# A nanobody against a Cytophagales sorting domain

The site posed the problem of covering an oily surface whose polar partners were largely backbone groups. Methionine, leucine, phenylalanine and valine side chains sat along its strands, bordered by loops with some acidic residues. The target was a secretion system C-terminal sorting domain-containing protein from a Cytophagales bacterium, possibly just one domain of it. Every structure and outcome here was computed, and no binder was made or measured.

Target sequence: MGPCGSNGSARGIHFEEFAEDLQFTLFPNPAHDLVSLEIANPTSAAYTLTIMGMDGRTIETVVVNASEGSARVQQSISLQALSPGLYFINVTSGKQTLSQMVVKE

Starting nanobody: QVQLQESGGGLVQAGGSLRLSCAASGNISRFKYAGWYRQAPGKEREFVAAIDLGGNAVYADSVKGRFTISRDNAKNTVYLQMNSLKPEDTAVYYCASGFTGYWGQGTQVTVSS

This is the structural model for those sequences.
């Protein structure tokens, strides 16, 4: 598996049941009206996604339930109501939270 | 709780270059995401570029290929290298810390034709 230079400096890694770190990808970034969030090898039954602005204000919260035995979680997130600019997607799973930037065009 | 200070603005001929700096102090744990916005007279503030703690950057389409954002985490400083400047890039440039609502006071960039 070669390195992956997607939305982070983290390389693409394949984890089985030993992965403790939450990881997700957003694409495209920048996005127009829609960004896709993907979690490979989900380790939780539910993920809470929070869209936040530069001022830290929560704009929207979405709960995504992983089906039992799912190989991945994939969720489309609408940015249509948002002004162009920088936003953040927080994903919370159990004790872990990870944030990534997304740019709305 | 985090203080942001921009520097490096000025007057430059079209086609020229400038490098802006944004130094963070105070509660720098709040400086994980940093970005540049700009505001021209009579226009709304618009996004330019942003960078996370790991060095991953995103850019507005209008500046891709001409501007580069970078950071020096040892100095808690974020930079915007602006090349091939155009009169349309004339604006006050603001540094911002994501999640926090903190903005710098701005630095003027003027590109003469």
């Amino acid at each position: 598996m070669g390195p992956c230079g997607s939305n982070g400096s983290a390389r693409g890694i394949h984890f089985e049941e030993f992965a403790e770190d939450l990881q997700f990808t957003l694409f495209p970034n920048p996005a127009h009206d829609l960004v896709s969030l993907e979690i490979a090898n989900p380790t939780s039954a539910a993920y809470t996604l929070t869209i936040m602005g530069m001022d830290g204000r929560t704009i929207e919260t979405v709960v995504v339930n992983a089906s039992e035995g799912s190989a991945r979680v994939q969720q489309s997130i609408s940015l249509q109501a948002l002004s162009p600019g920088l936003y953040f997607i927080n994903v919370t799973s159990g004790k872990q939270t990870l944030s990534q930037m997304v740019v709305k065009e | 709780q985090v203080q942001l200070q921009e520097s490096g603005g000025g007057l430059v001929q079209a086609g020229g270059s400038l490098r802006l700096s944004c130094a963070a102090s105070g509660n720098i744990s709040r400086f994980k995401y940093a970005g540049w916005y700009r505001q021209a007279p009579g226009k709304e503030r618009e996004f330019v570029a942003a960078i996370d703690l790991g060095g991953n950057a995103v850019y507005a389409d209008s500046v891709k290929g001409r501007f580069t954002i970078s950071r020096d985490n040892a100095k808690n400083t974020v930079y915007l290298q602006m090349n091939s400047l155009k009169p349309e890039d004339t604006a006050v440039y603001y540094c911002a810390s994501g999640f926090t609502g903190y903005w710098g006071q701005g630095t003027q960039v003027t590109v003469s034709s």

Residues were numbered sequentially along each chain, without an antibody numbering scheme. In the starting model, the binder's CDR3 formed backbone hydrogen bonds with target M54, while the binder's Y33, F47 and F99 lay against hydrophobic strand residues. All swaps were in the binder, and each mutant was built on the best design so far.

## CDR1 and CDR2 against the strands

Predicted affinity after Y33G+A50E stood below that of the starting design. Binder Y33 had rested on target F88 and M101 and hydrogen-bonded to the backbone of target S99, while binder A50 had touched target L86. The mutant had no reliable pose. Removing the ring and placing a carboxylate beside a leucine could each have been costly, and neither swap was kept.

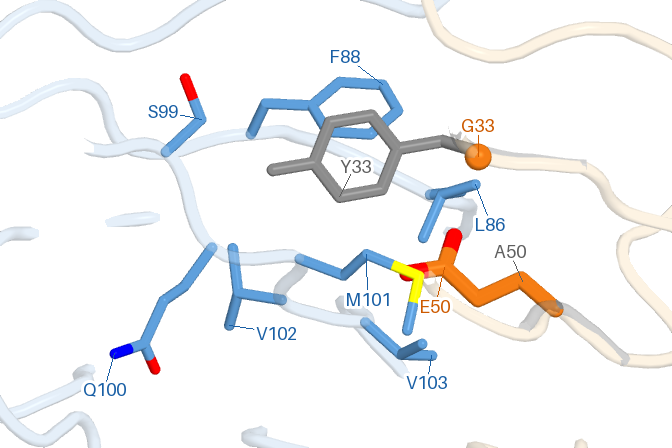
Y33G+A50E overlaid on the earlier pose near target L86, F88 and M101, with old side chains gray, new ones orange and target residues blue. Only one of the repeated predictions is pictured each time, with dashes for its possible hydrogen bonds; some don't hold up in repeat predictions, and the text doesn't count them.

One would expect V58A to bind more weakly than the starting design. The CDR2 valine had packed against target V103, and the mutant could not be placed with confidence. Alanine was probably too short to preserve that hydrophobic contact.

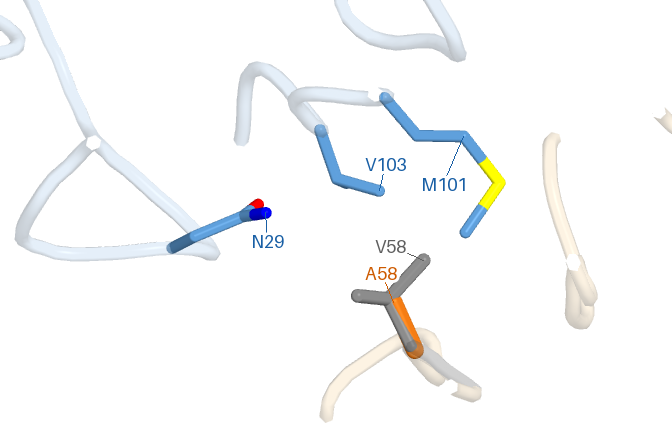
V58A overlaid on the earlier pose, with target N29, M101 and V103.

The prediction marked Y33V as probably a worse binder. Valine kept a hydrophobic side chain in CDR1 but lacked the tyrosine's reach over target F88 and M101 and its hydroxyl for target S99. No dependable pose emerged, suggesting that this design relied on some of those contacts.

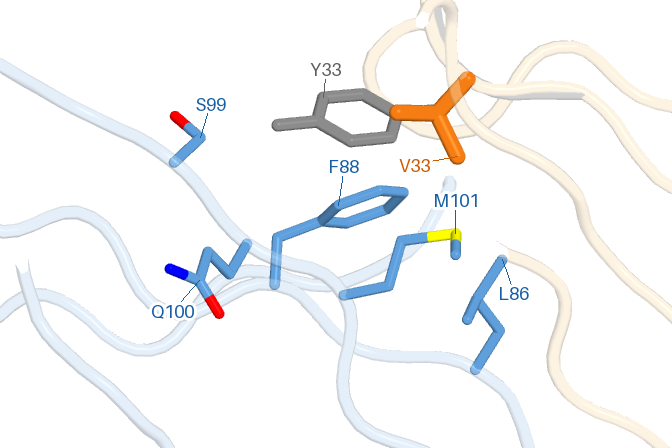
Y33V overlaid on the earlier pose, with target F88, S99 and M101.

## CDR2 and CDR3 beside the methionines

Computed affinity after D52S+G101E fell below that of the starting design. Binder D52 had lain against target M101, and binder G101 had shared a backbone hydrogen bond with target M54. The mutant's placement was uncertain. Serine may have offered too little surface, or glutamate may have constrained CDR3 and brought a negative charge near target D55.

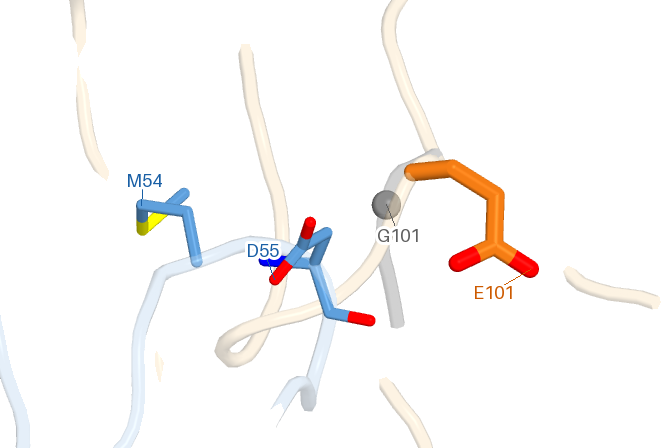
G101E overlaid on the earlier pose, with target M54 and D55.

D52E alone was also expected to bind more weakly. It kept the charge but lengthened the side chain that had touched target M101, and no convincing pose resulted. A negative charge was therefore not enough, and the aspartate's particular shape may have mattered.

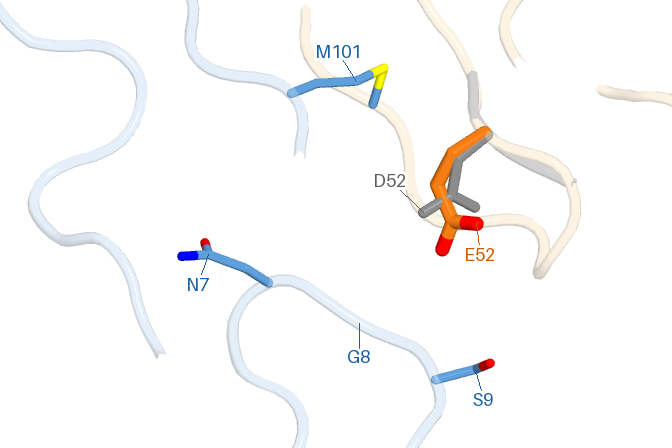
D52E overlaid on the earlier pose, with target N7, G8, S9 and M101.

S97L came out as a probable loss in predicted binding. This CDR3 serine had only grazed target M54, and the leucine mutant had no trustworthy pose. The contacts did not explain the result, though extra bulk might have disturbed the loop itself.

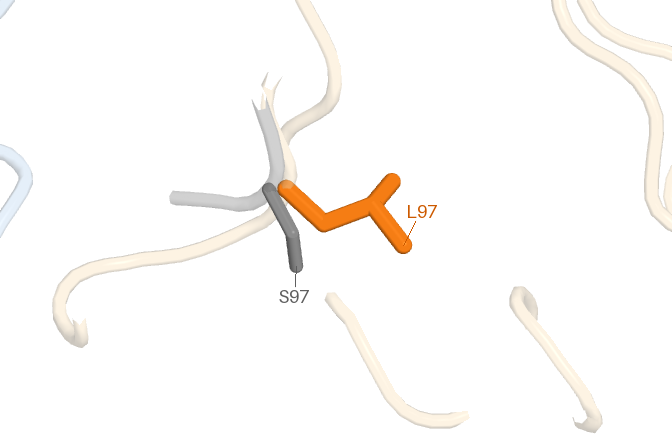
S97L overlaid on the earlier pose, with no target residue close enough to be drawn.

Modelled affinity after N56L was below that of the starting design. The CDR2 asparagine had made only marginal contact with target M101. Leucine can suit a neighbouring methionine, but the mutant did not settle into a reliable pose, and so small an original contact gave no clear reason.

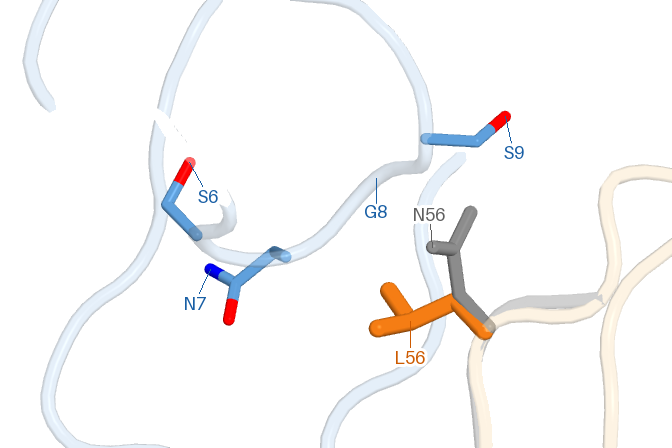
N56L overlaid on the earlier pose, with target S6, N7, G8 and S9.

One would expect F99L+G101R to hold the target less tightly than the starting design. Binder F99 had spread over target M52, F88, N90 and S99, and both swapped residues had made backbone hydrogen bonds with target M54. The pose became uncertain. Losing the ring or replacing the flexible glycine could have been responsible.

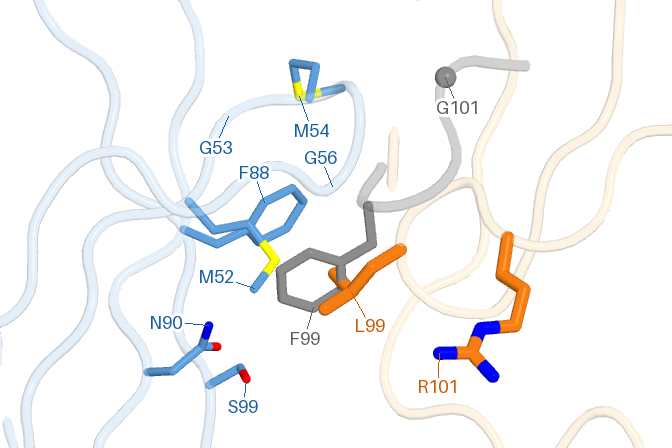
F99L+G101R, with target M52, M54, F88, N90 and S99.

F99V was likewise predicted to be a worse binder, again without a dependable pose. This time the loss belonged to position 99 alone. Valine and leucine were both hydrophobic, but probably neither could replace a broad, flat ring against target M52 and F88. The starting design remained the best so far.

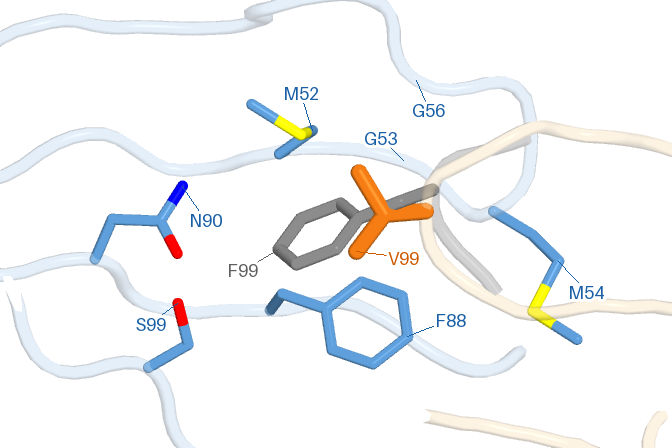
F99V, with target M52, M54, F88, N90 and S99.

## Near the target's P30 and M54 loops

Predicted affinity after Y59F stood above that of the starting design. The swap removed a hydroxyl at the end of CDR2, and the ring only brushed target P30 both before and after. The contacts did not account for the gain. Y59F was carried forward.

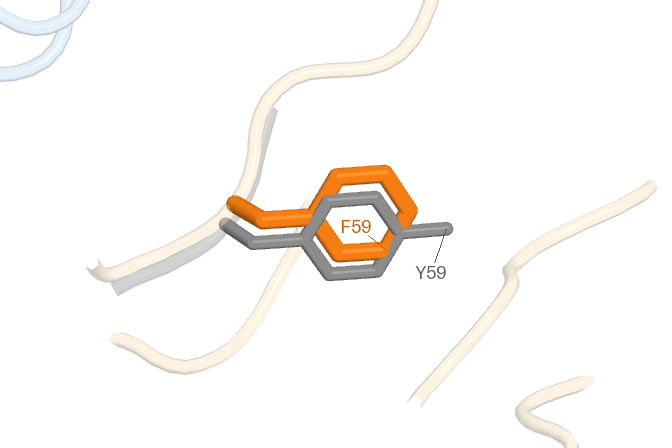
Y59F, with no target residue close enough to be drawn.

One would expect G98A to bind far more tightly than the best design so far. The CDR3 glycine had scarcely reached target M54 and F88, whereas alanine packed against both. Its methyl probably filled a small hydrophobic gap and may also have steadied the loop. Elsewhere, binder D61 gained contact with target P30, and binder T100 lost its backbone hydrogen bond to target M54. G98A was kept alongside Y59F.

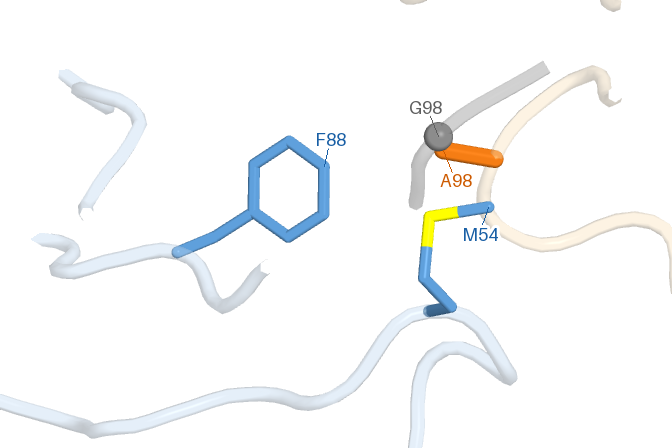
G98A, with target M54 and F88.

## CDR1 and CDR2 around the target's L86 and F88

The prediction marked Y33F+I51L as probably a far worse binder. Binder Y33 still packed on target F88 and M101, although its hydrogen bond to target S99 was no longer evident, and binder I51 barely reached target M101. Both swaps were conservative, yet the mutant had no reliable pose. The contacts offered little explanation, and neither swap could be singled out.

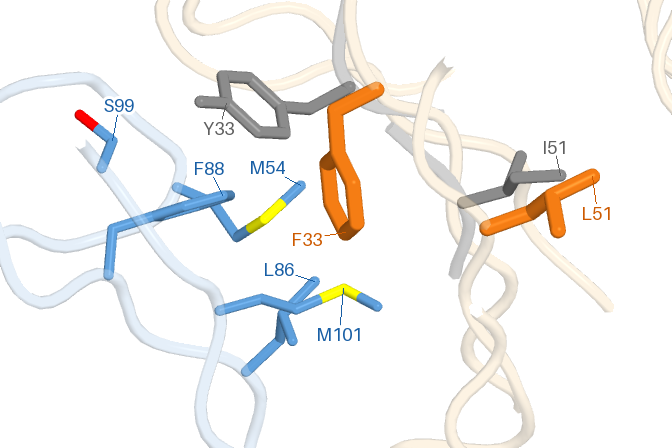
Y33F+I51L, with target M54, L86, F88, S99 and M101.

Computed affinity after A50T lay far below that of the best design so far. The alanine's methyl had sat against target L86, and the mutant could not be positioned confidently. Threonine added a branch and a hydroxyl, probably too much for a close hydrophobic fit.

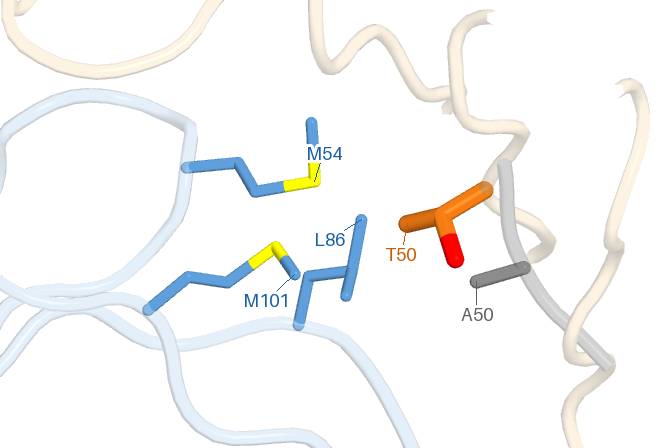
A50T, with target M54, L86 and M101.

R30L+Y33V was expected to bind more tightly than the best design so far. Binder position 30 made no lasting target contact as either arginine or leucine. At position 33, valine kept the contact with target F88 and gave up the one with target M101.

Y33V alone had lowered predicted binding in the starting design, so its context evidently mattered. Binder A98, now also against target F88, may have made the large ring dispensable, or R30L may have altered CDR1. Neither swap could be credited separately, and both were carried forward.

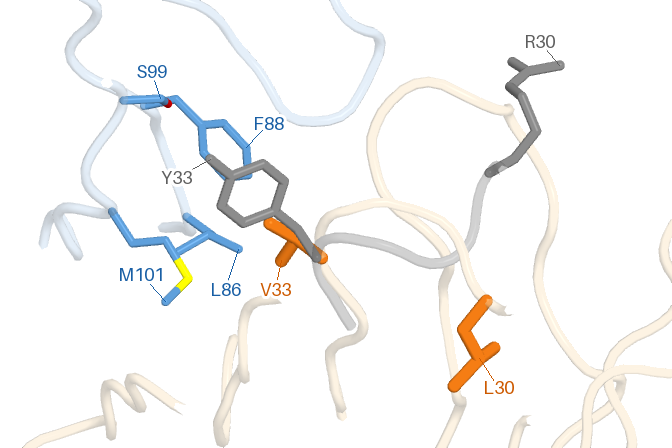
R30L+Y33V, with target L86, F88, S99 and M101.

A50W was modelled as a much worse binder. It put the largest side chain where a methyl had met target L86, and no credible pose remained. The indole probably had no room, even with a smaller residue now at binder position 33.

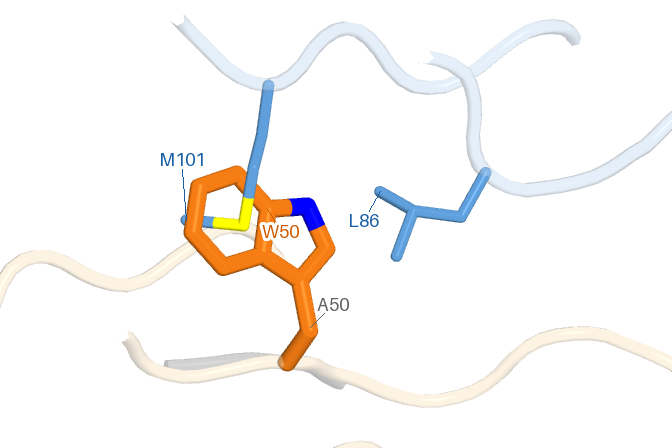
A50W overlaid on the earlier pose, with target L86 and M101.

## CDR3 and CDR2 across the hydrophobic patch

Predicted affinity after F59Q+A96L stood about level with that of the best design so far. Binder F59 had brushed target P30 and V103, and glutamine brushed only the proline. In CDR3, leucine at 96 packed on target M54, which alanine had hardly touched. Binder Y37, F99 and W103 also gained packing on that methionine, while binder A98 lost it. These changes may have offset one another, and the swaps were not kept.

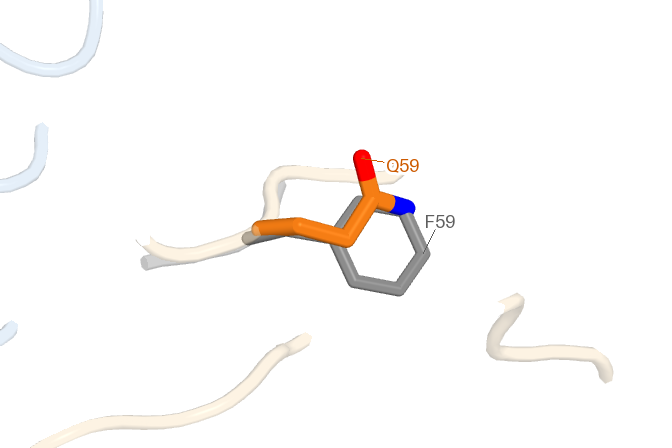
F59Q, with no target residue close enough to be drawn.

One would expect A98G to bind far more weakly than the best design so far. Restoring glycine removed the packing on target F88 and left only a glancing contact with target M54. Binder F99 also lost contact with target G56. The reversal supported the inference that this methyl both filled a gap and helped position CDR3.

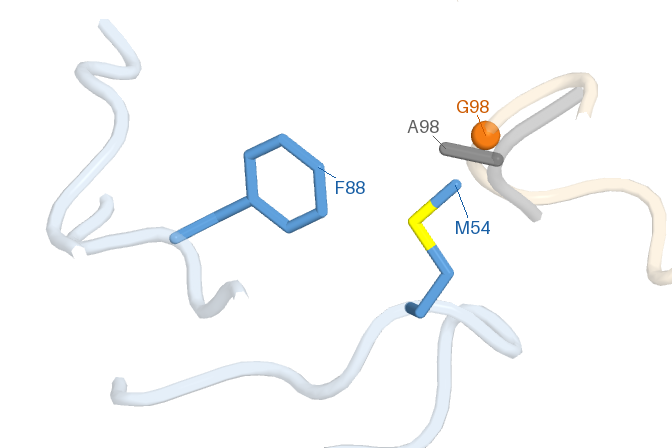
A98G, with target M54 and F88.

The prediction marked A50Y as probably a far poorer binder. The mutant had no reliable pose once a phenol ring replaced the methyl against target L86. As with tryptophan, crowding was the likely cause.

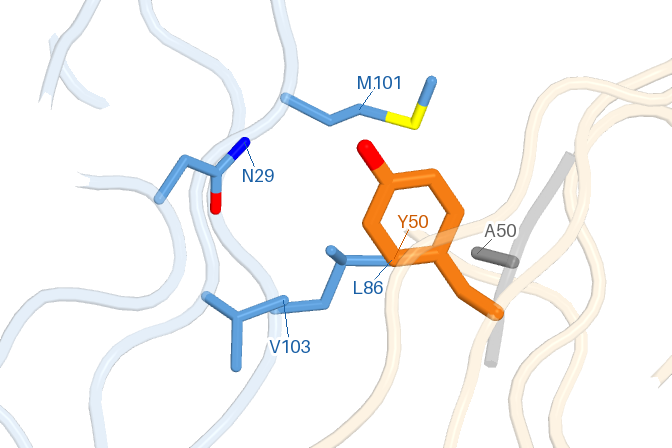
A50Y, with target N29, L86, M101 and V103.

Modelled affinity after A50L also stood far below that of the best design so far, and the pose was uncertain. Leucine matched target L86 in chemistry and brought no polar group. Its result therefore pointed to size as the limit shared by the swaps at this position.

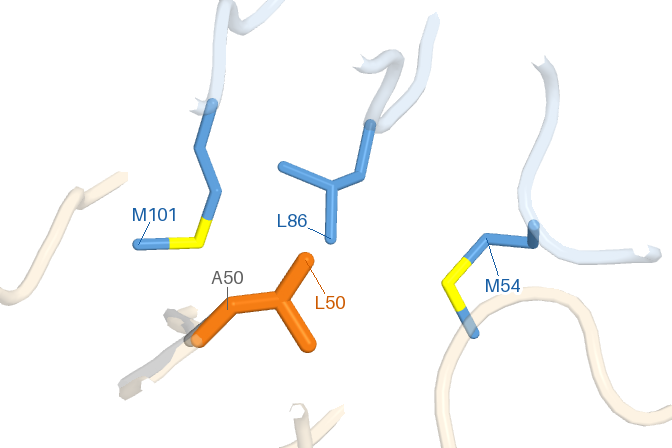
A50L overlaid on the earlier pose, with target M54, L86 and M101.

## The interface as a whole

The best design overall carried R30L+Y33V+Y59F+G98A. It was predicted to bind far better than the starting nanobody, with a confidently modelled interface.

Final nanobody: QVQLQESGGGLVQAGGSLRLSCAASGNISLFKVAGWYRQAPGKEREFVAAIDLGGNAVFADSVKGRFTISRDNAKNTVYLQMNSLKPEDTAVYYCASAFTGYWGQGTQVTVSS

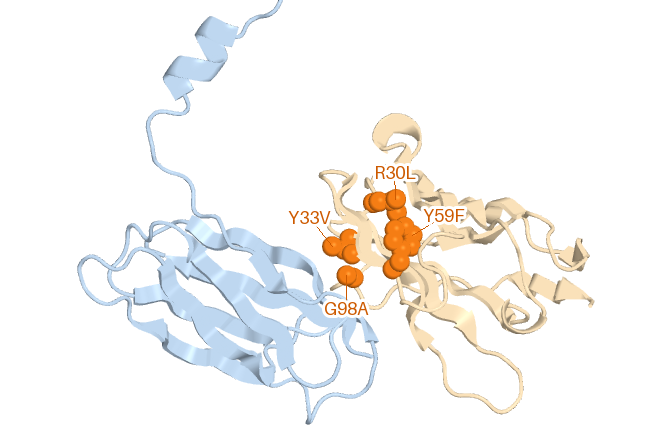
The final complex, with the target pale blue, the binder pale orange and the side chains that differ from the start as orange spheres.

The predictions favored a closely fitted hydrophobic cover over target M52, M54, L86, F88, M101 and V103. In CDR3, they favored alanine at 98 against target M54 and F88. Beside it they favored phenylalanine at 99, which covered target M52, G56 and F88 and kept a backbone hydrogen bond with target M54. In CDR2, they favored a small alanine at 50 against target L86, aspartate at 52 against target M101, and valine at 58 reaching target M101 and V103. Valine at binder position 33 suited target F88 only in the later design, together with R30L, and phenylalanine at 59 was preferred to tyrosine for no evident reason.

The framework contributed too, although it was never varied. Binder Y37 hydrogen-bonded to the backbone of target L86, and binder F47 covered target L86 and V103. Binder D61 touched target P30 and made a backbone hydrogen bond to target E105, despite lying close to that residue's like charge.

The predictions argued against anything larger than alanine at binder position 50, glycine at 98, smaller aliphatic residues at 99, alanine at 58, glutamate at 52, and leucine at 56 or 97. Overall, they favored hydrophobic side chains sized to the available space over added hydrophobic bulk.